The target is large ribosomal subunit protein bL21 from the Patescibacteria group.

Target sequence: MKNFAVVRLAGKQHLVSEDDTLVVDGQLASANDTITLSEVLLLVRGDNCQVGTPLVGGASVQAKILSSGKGVKIDVSKFKAKSRYRRKMGFRPIKTTLKIGKIDSQ

Starting nanobody (VHH), numbered sequentially along the chain: QLQLVESGGGLVQAGGSLRLSCTASGSTEIMGWFRQGPGKEREFVAVIVVSSGRPYYVDSVKGRFTISRDNAKNTLYLQMNSLKSEDTAVYYCAAVRARPSLESAYWGKGTRVTVSS

A model of the two together, with the target as the first chain:
């Protein structure tokens, strides 16, 4: 039985299992890097479950960056026409695809 | 493709109850409910491990919400009692397939719950 977790990543919560592929907004790391996702809100290991308060201490989710690239390009002129303060908002730029690896705890 | 169809949302007064349903088109290992309130991030509410039927809840809903599943109908439920205005959100059903997948969890389109004071 695979381990499952709820993680907070890139401003959103995701329900993931080992070997899943996950696409998120933003740049996290370079392609082929391995990263550890430490903001774990729920960890399910077989019949055991740990619910975070707010995070599950000692829990980790390994992930490998498969790719990172530009997503949908946002037309900046639309923001300039409505408010000069909208110039400071970033583009909707980059999507990162991760392969979820080991989900575990100490 | 796994498809999830939610229903049961609506307008209810504080202190009231509501039951959400979610029907899955295929086999799942984990199912759950998430919610996104106005101006907030989507957050975990409850999950159930399909094989054991064991439920798990975020602390803010313990004692008020009950997650359950009818295996014969492949349907997930969320019984919400003692509702508070803070429970106002779009509620999303989520699931992980029974076999390895090249994609993350699957999500429904959501059902709106509004709790009025």
């Amino acid at each position: 039985m695979k381990n499952f977790a709820v993680v907070r990543l890139a401003g959103k919560q995701h329900l993931v299992s080992e070997d899943d592929t996950l696409v998120v907004d933003g740049q996290l790391a370079s392609a082929n890097d391995t990263i550890t996702l430490s903001e774990v809100l729920l960890l399910v290991r077989g019949d055991n479950c740990q619910v975070g308060t707010p995070l599950v201490g000692g829990a980790s989710v390994q992930a490998k960056i498969l790719s990172s690239g530009k997503g949908v390009k946002i037309d900046v002129s639309k923001f300039k026409a409505k408010s000069r303060y909208r110039r400071k908002m970033g583009f909707r730029p980059i999507k990162t695809t991760l392969k979820i690896g080991k989900i575990d705890s100490q | 493709q796994l498809q999830l169809v939610e229903s049961g949302g609506g307008l209810v007064q504080a202190g009231g109850s509501l039951r959400l349903s979610c029907t899955a088109s295929g086999s799942t290992e984990i199912m759950g409910w998430f919610r996104q309130g106005p101006g907030k991030e989507r957050e975990f509410v409850a999950v159930i491990v399909v094989s054991s039927g064991r439920p798990y809840y975020v602390d803010s809903v313990k004692g008020r919400f009950t997650i359950s599943r009818d295996n014969a109908k492949n349907t997930l439920y969320l019984q919400m009692n003692s509702l508070k205005s803070e429970d106002t959100a779009v509620y999303y059903c989520a699931a992980v397939r029974a076999r390895p997948s090249l994609e993350s969890a699957y999500w429904g389109k959501g059902t709106r719950v509004t709790v009025s004071s």

All structures and binding outcomes described here are computational predictions, and none comes from an assay.

## Mutant 1

For the Tyr56Trp/Leu102His variant, the predicted binding affinity holds steady. In the starting design, which is the first baseline, binder Tyr56 hydrogen-bonds to the backbone of target Asp47 and rests against target Cys49. The backbone of binder Leu102 bonds to target Thr21. The mutant cannot be placed reliably, so the fate of these contacts is unknown, and the baseline is kept.

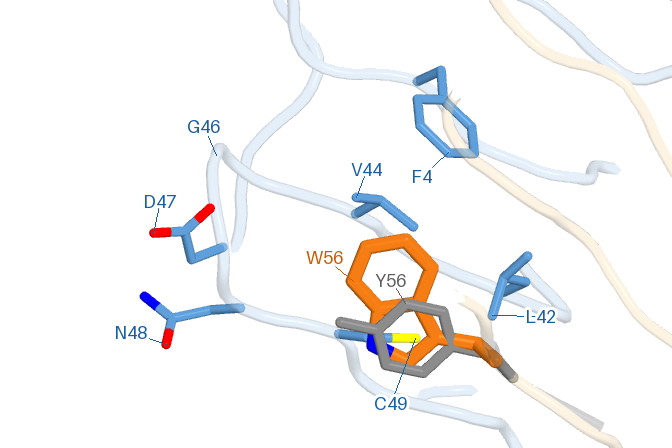
Tyr56Trp near target Leu42, Asp47 and Cys49, with the old side chain in gray, the new one in orange and target residues in blue. Here and below, any dashes link polar atoms that lie close in one sampled model; a bond that most other predictions lack is treated as absent in the text.

## Mutant 2

Computed affinity after Ser51Arg/Glu103Leu stands about level with that of the baseline. Both original residues are peripheral: binder Ser51 grazes target Met1, and binder Glu103 grazes target Asp20 and Thr21. This may explain the tolerance, although the mutant's binding mode is uncertain. Neither mutation is retained.

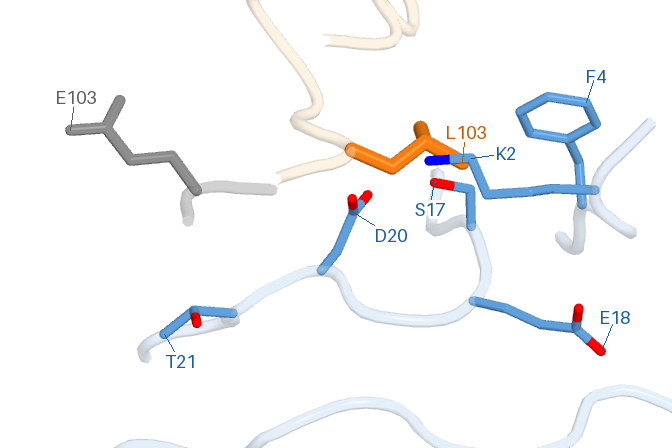
Glu103Leu overlaid on the baseline pose, near target Asp20 and Thr21.

## Mutant 3

Carrying Glu29Asp/Arg54Ser/Leu102Arg, the binder is expected to attach to the target with about equal firmness. In the baseline, binder Glu29 lies against target Phe4, binder Arg54 bonds to the backbone of target Asp47, and binder Leu102 bonds through its main chain to target Thr21. None of the three side chains appears essential, but no dependable model shows what replaces them. The baseline is unchanged.

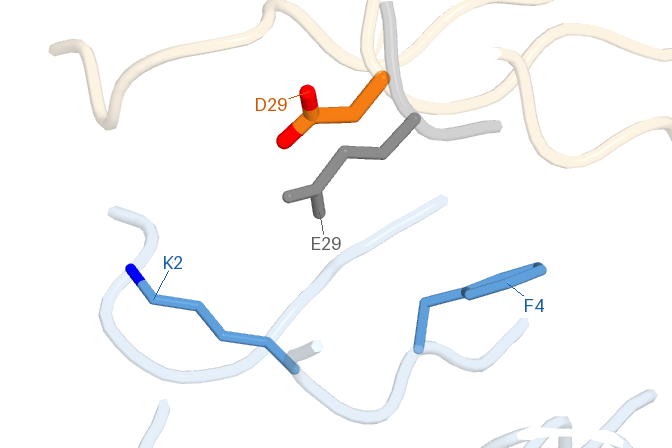
Glu29Asp beside target Lys2 and Phe4.

## Mutant 4

As far as binding the target goes, Ala95Phe/Pro100Glu/Glu103Ile is predicted to be detrimental. Binder Ala95 has no stable target contact, while Pro100 only brushes target Lys2 and Glu103 is similarly marginal. These contacts do not explain the decline, and the mutant's placement is unresolved. It is discarded.

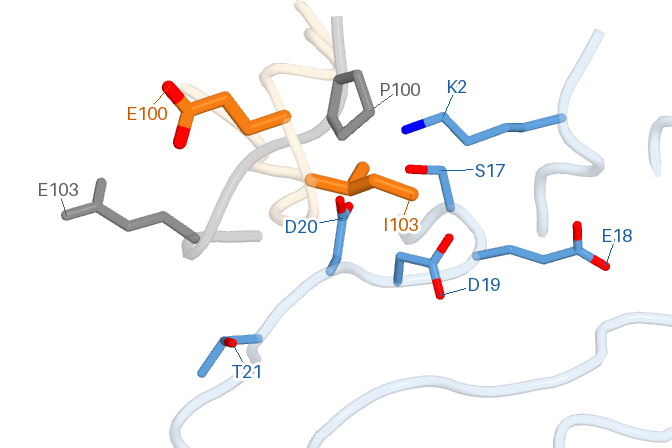
Glu103Ile and Pro100Glu overlaid on the baseline pose, near target Lys2, Asp20 and Thr21.

## Mutant 5

For the Tyr56Trp/Glu103Tyr/Ala105Leu variant, the modelled affinity declines. Binder Ala105 sits against target Leu15, where a leucine might cause crowding. Tyr56Trp also occurs in the neutral mutant 1, which points tentatively to the other two mutations, but there is no trustworthy pose to check. The baseline stands.

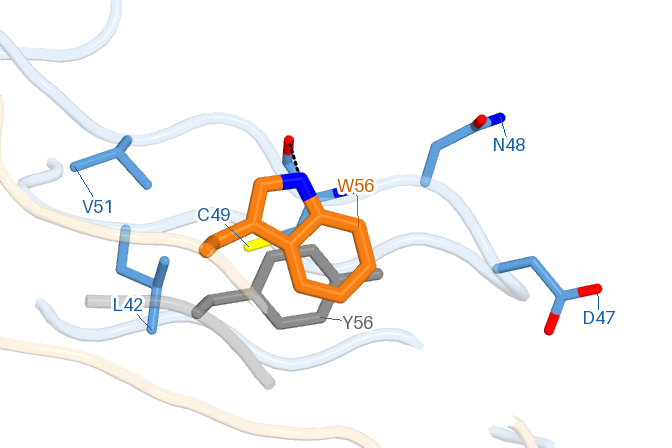
Tyr56Trp among target Leu42, Asp47, Cys49 and Val51.

## Mutant 6

Predicted affinity after Ser52Met/Glu103Ile stands below that of the baseline. Binder Ser52 only skims target Asp47, and the new contacts cannot be assigned, so the cause is unclear. Both mutants containing Glu103Ile lose ground, although neither isolates it and the one containing Glu103Leu is neutral. The pair is dropped.

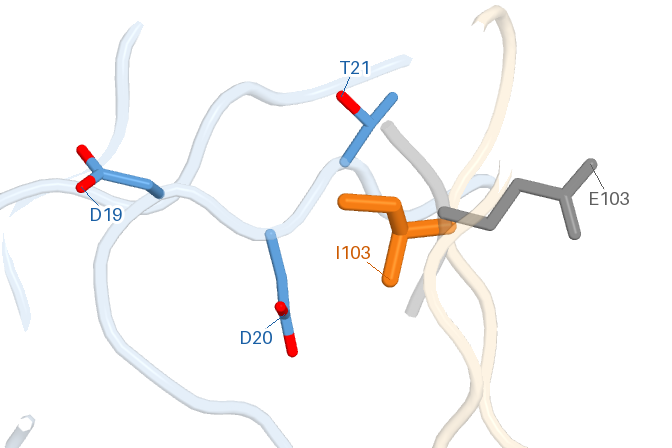
Glu103Ile beside target Asp19, Asp20 and Thr21.

## Mutant 7

Carrying Glu29Arg/Glu103Arg, the binder is predicted to attach more firmly. Binder position 29 exchanges packing against target Phe4 for a hydrogen bond to target Ser17, while binder Arg103 lightly touches target Asp20. Replacing two negative charges with positive ones may suit the neighborhood of that aspartate, although the contributions cannot be separated. The gain comes despite lost packing of binder Phe34, Phe44 and Val96 against target Leu15, Val6 and Phe4, respectively. This mutant becomes the baseline.

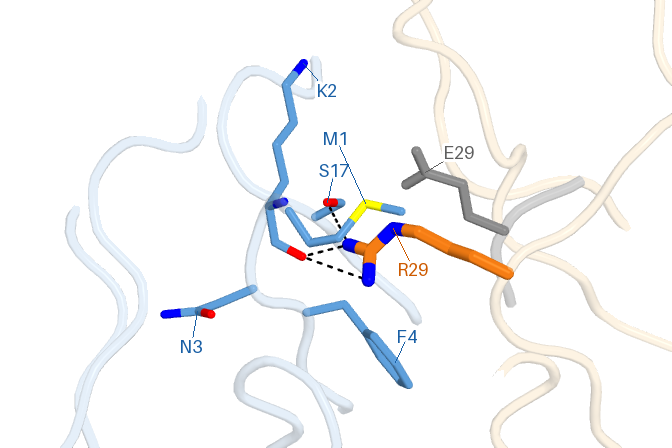
Glu29Arg near target Lys2, Phe4 and Ser17.

## Mutant 8

For target binding, Val96Ile/Leu102Gly/Ser104Pro is computed to be strongly beneficial. Binder Ile96, one carbon larger than valine, keeps the contact with target Leu15 and also reaches Ser17. Where binder Leu102 only grazes target Thr21 in the baseline, Gly102 forms backbone hydrogen bonds to target Asp20 and Thr21, including one between the two main chains. Binder Pro104 rests on target Thr21, replacing the serine's faint contacts with target Val16 and Asp20. Elsewhere, binder Phe34 gains packing against target Gln13, His14 and Leu15.

Flexible glycine plausibly lets the loop approach the target strand while proline restrains its shape, but the gain belongs to the three mutations together. All are carried into the new baseline.

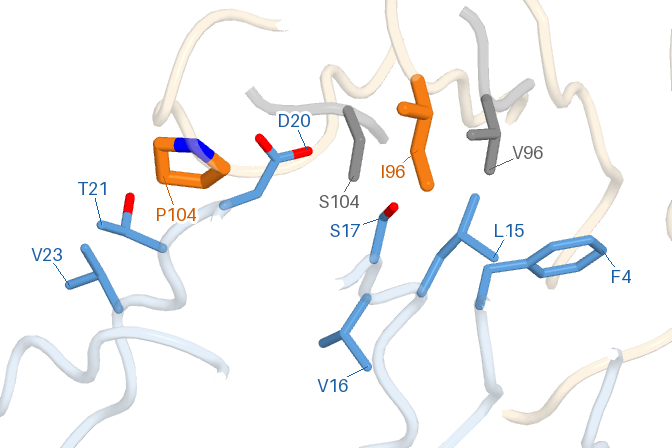
Val96Ile and Ser104Pro with target Leu15, Ser17, Asp20 and Thr21.

## Mutant 9

For the Arg29Met/Arg54Phe/Arg103Lys variant, the predicted affinity declines. Binder Arg29 now bonds to both the backbone of target Lys2 and target Ser17, whereas methionine offers only packing against target Lys2 and Phe4. Binder Phe54 leans on target Asp47, and binder Lys103 stays peripheral. Binder Glu41 gains a bond to target Gln13, but binder Val47 and Val49 leave target Phe4, and Tyr56 leaves target Leu42. The losses probably outweigh the gains, and the baseline is kept.

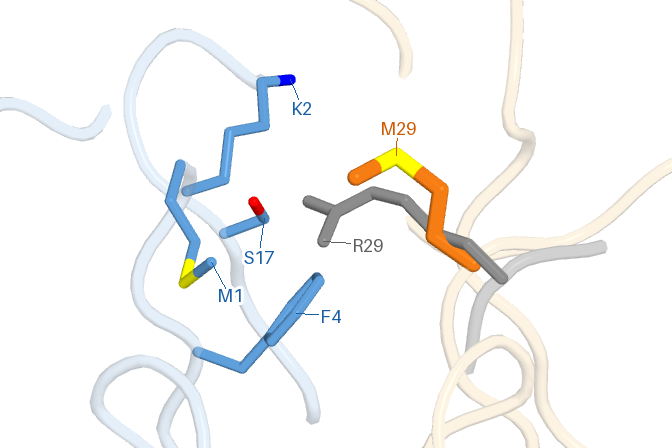
Arg29Met with target Met1, Lys2, Phe4 and Ser17.

## Mutant 10

Modelled affinity after Ile96Asn/Pro104Ile stands far below that of the baseline. A polar amide replaces the binder's hydrophobic contact with target Leu15, and the proline ring that meets target Thr21 is removed. Poorer packing and a looser loop are possible causes, although the mutant yields no reliable complex. It is not retained.

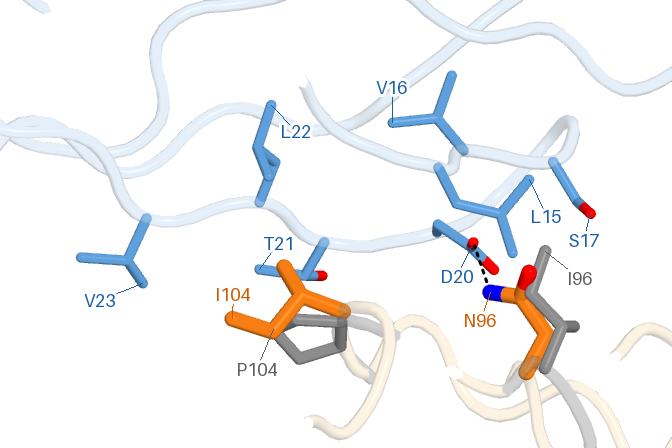
Ile96Asn and Pro104Ile near target Leu15, Ser17 and Thr21.

## Mutant 11

Carrying Val49Leu/Gly102Arg/Ala105Ser, the binder is expected to attach less firmly. Binder Leu49 preserves packing against target Met1 and Phe4, and binder Ser105 stays on target Leu15 while adding a bond to its backbone. Binder Arg102 contacts target Val23 and bonds to target Thr97, but lacks glycine's backbone bonds to target Asp20 and Thr21. Binder Phe34 also parts from target Gln13 and His14. The new contacts apparently fail to compensate, and the baseline stands.

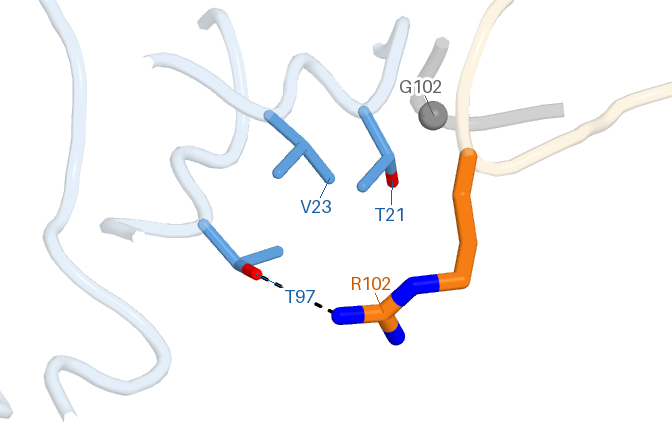
Gly102Arg near target Thr21, Val23 and Thr97, with the baseline binder overlaid on the new pose.

## Mutant 12

As far as binding goes, Arg54Lys/Pro100Tyr/Ser101Tyr is predicted to be neutral. Binder Lys54 bonds to the backbone of target Asp47, and binder Tyr101 lies against target Lys2, while Tyr100 finds no steady partner. Binder Phe34 loses target His14. The added contacts may be worth little or be offset by that loss. None of the mutations is adopted.

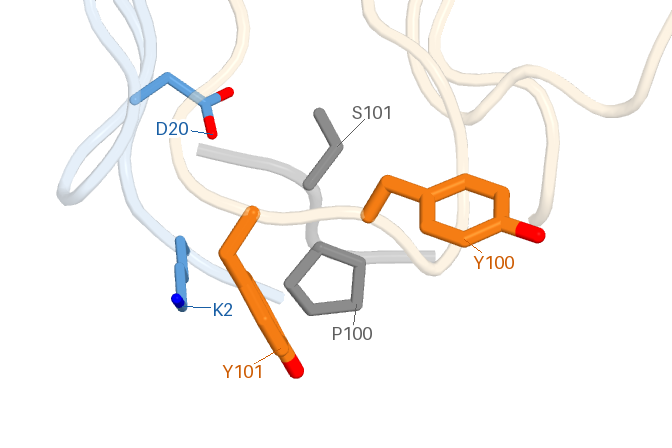
Ser101Tyr and Pro100Tyr with target Lys2 and Asp20.

## Mutant 13

For the Val49Leu/Pro104Arg variant, the computed affinity declines sharply. Binder Leu49 only brushes target Phe4 and Gly46, and binder Arg104 fails to reproduce proline's packing against target Thr21. Although unchanged, binder Gly102 loses backbone bonds to target Asp20 and Thr21, which suggests that Pro104 helps position the neighboring main chain. The mutant is discarded.

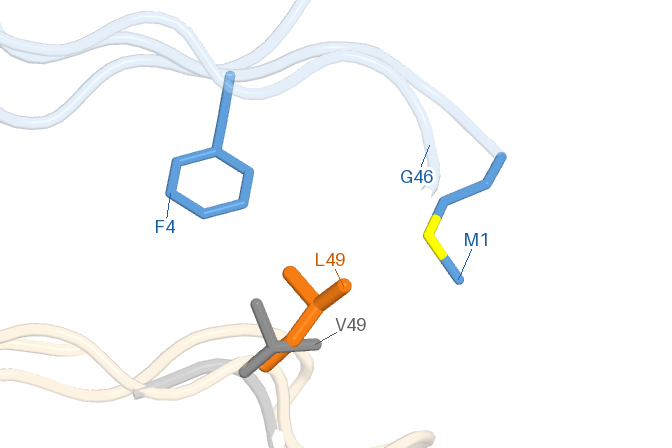
Val49Leu with target Met1, Phe4 and Gly46.

## Mutant 14

Predicted affinity after Arg29Glu/Val49Ile stands below that of the baseline. The restored binder Glu29 returns to target Phe4, giving up the hydrogen bonds to target Lys2 and Ser17. Binder Ile49 meets target Val44 instead of Met1 and Phe4, and binder Val47 and Tyr56 also lose packing. The result fits a preference for arginine at position 29, though the larger residue at 49 may contribute. The baseline is unchanged.

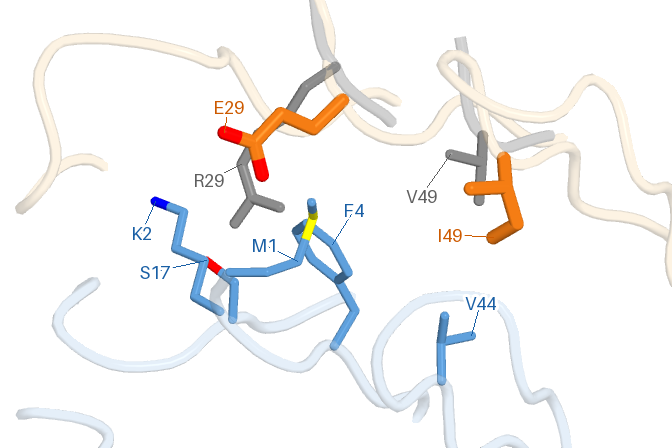
Arg29Glu and Val49Ile with target Lys2, Phe4, Ser17 and Val44.

## Mutant 15

Carrying Val49Leu/Tyr56Arg/Gly102Ala, the binder is predicted to attach far less firmly. Binder Tyr56 covers target Leu42, Val44 and Cys49, whereas arginine keeps only Cys49, adding a bond to its backbone. Binder Leu49 moves to target Val44 and Asp47, and binder Ala102 has no stable contact. Both reduced coverage of the hydrophobic patch and the loss of glycine's backbone bonds are likely costs. The mutations are dropped.

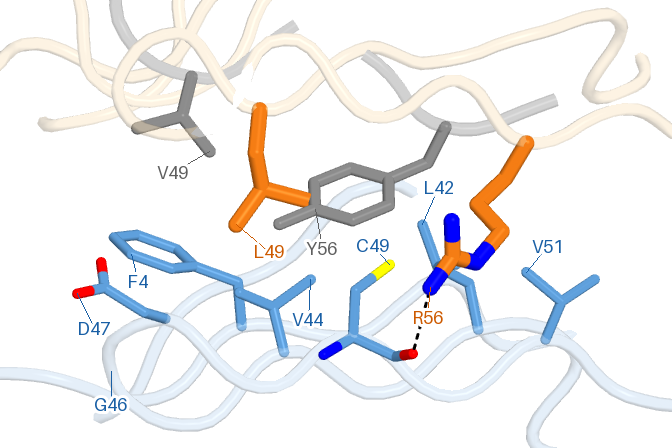
Tyr56Arg and Val49Leu among target Leu42, Val44, Asp47 and Cys49.

## Mutant 16

For target binding, Tyr56Pro/Ile96Leu/Ser101Asp is modelled as strongly detrimental. The binder shifts on the target: its Pro56 meets only target Val51, its Leu96 keeps target Leu15 but not Ser17, and its Asp101 has no steady partner. Salt bridges appear from binder Arg29 to target Asp47 and from binder Glu41 to target Lys12, while binder Ile30 leaves target Phe4 and Leu15. The charge pairs seem a poor substitute for the original packing, and the baseline is kept.

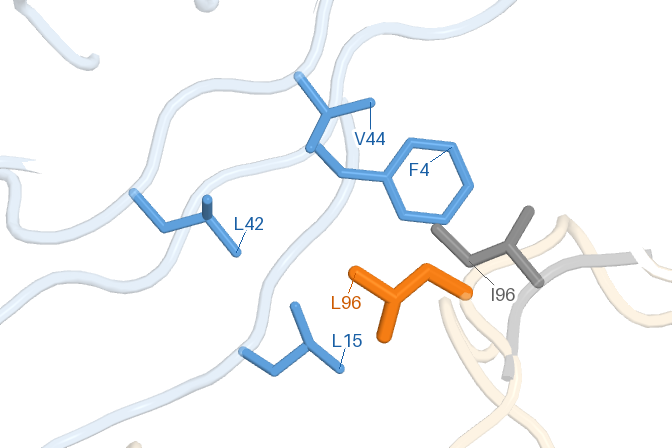
Ile96Leu with target Phe4, Leu15, Leu42 and Val44, with the baseline binder overlaid on the new pose.

## Mutant 17

For the Ala94Pro/Ser101Met variant, the predicted affinity holds steady. Binder position 94 remains at the edge of target Leu15. Binder Met101 gains packing against target Lys2, while binder Ile96 loses target Ser17. As in mutant 12, reaching target Lys2 from position 101 comes with no evident net benefit. Neither mutation is retained.

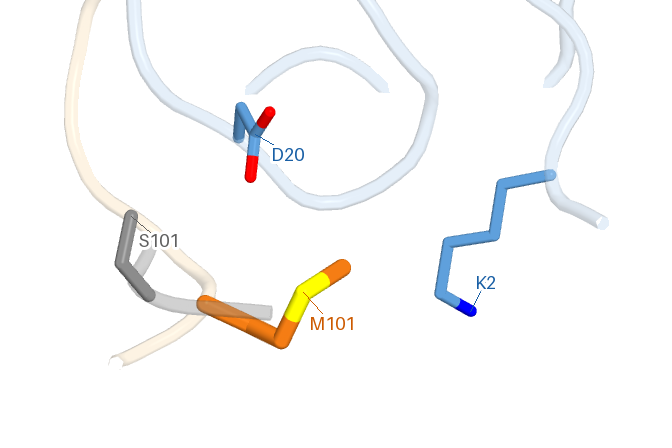
Ser101Met with target Lys2 and Asp20.

## Mutant 18

Computed affinity after Arg29Val/Ile96Tyr stands far below that of the baseline. Binder Tyr96 contacts target Phe4, Leu15, Ser17 and Asp20, hydrogen-bonding to the last, while binder Val29 rests on target Phe4 without arginine's bonds. Binder Ile30 loses target Leu15, and binder Phe34 loses target Gln13 and His14. The bulky ring may gain its contacts at its neighbors' expense, though its effect is not separable from the loss of Arg29. The baseline stands.

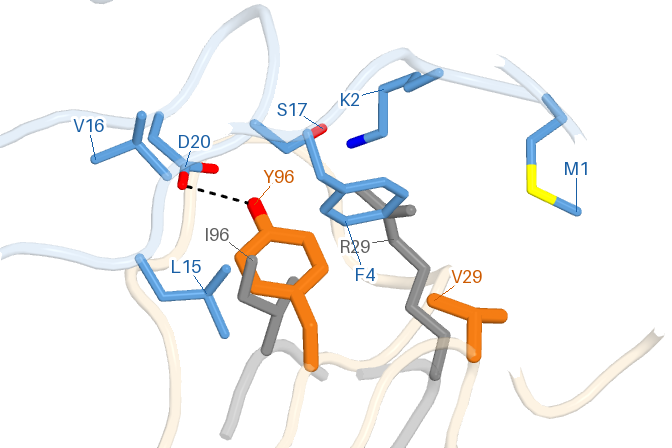
Ile96Tyr and Arg29Val with target Phe4, Leu15, Ser17 and Asp20.

## Mutant 19

Carrying Ile30Val/Ala105Trp, the binder is expected to attach far less firmly. Binder Ile30 and Ala105 both meet target Leu15, and Ile30 also meets target Phe4. Shortening one and greatly enlarging the other probably spoils this fit, although the mutant's orientation is too uncertain to confirm it. The pair is discarded.

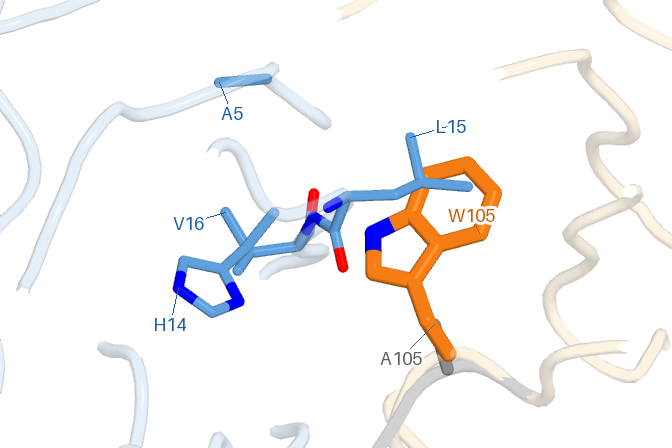
Ala105Trp overlaid on the baseline pose, near target His14, Leu15 and Val16.

## Final design and target preferences

The best design is mutant 8, which differs from the start by Glu29Arg/Val96Ile/Leu102Gly/Glu103Arg/Ser104Pro. Its predicted binding is far stronger, and its interface is modelled with confidence.

Final sequence: QLQLVESGGGLVQAGGSLRLSCTASGSTRIMGWFRQGPGKEREFVAVIVVSSGRPYYVDSVKGRFTISRDNAKNTLYLQMNSLKSEDTAVYYCAAIRARPSGRPAYWGKGTRVTVSS

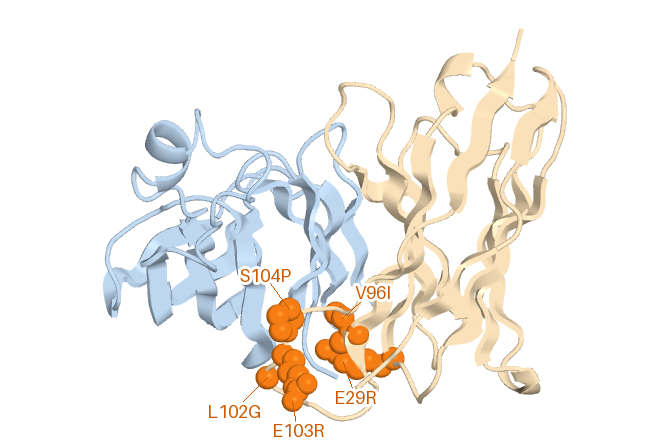
The final complex, with the target in pale blue, the binder in pale orange and side chains that differ from the start as orange spheres.

The predictions favor a binder that covers the hydrophobic face of the target's strands. Binder Ile30, Phe34, Ile96 and Ala105 surround target Leu15, and binder Ile30, Val47 and Val49 meet target Phe4. The binder's aromatic Phe44 and Tyr56 together cover target Val6, Leu42, Val44 and Cys49. Polar contacts complete the site: binder Arg29 with target Lys2 and Ser17, Glu41 in a salt bridge with target Arg8, Arg42 with target Gln13, and the Gly102 backbone with target Asp20 and Thr21.

Because every mutant combines mutations, preferences at single binder positions are inferences. The predictions favor arginine at 29, valine at 49, an aromatic ring at 56, isoleucine at 96, alanine at 105, and glycine at 102 paired with proline at 104. Arg103 accompanies a gain but makes little contact, and positions 54 and 101 appear tolerant. The predictions disfavor added bulk at 49 or 105, polar or bulky residues at 96, replacing the loop's glycine or proline, and gaining new contacts at the cost of the packing around target Phe4 and Leu15.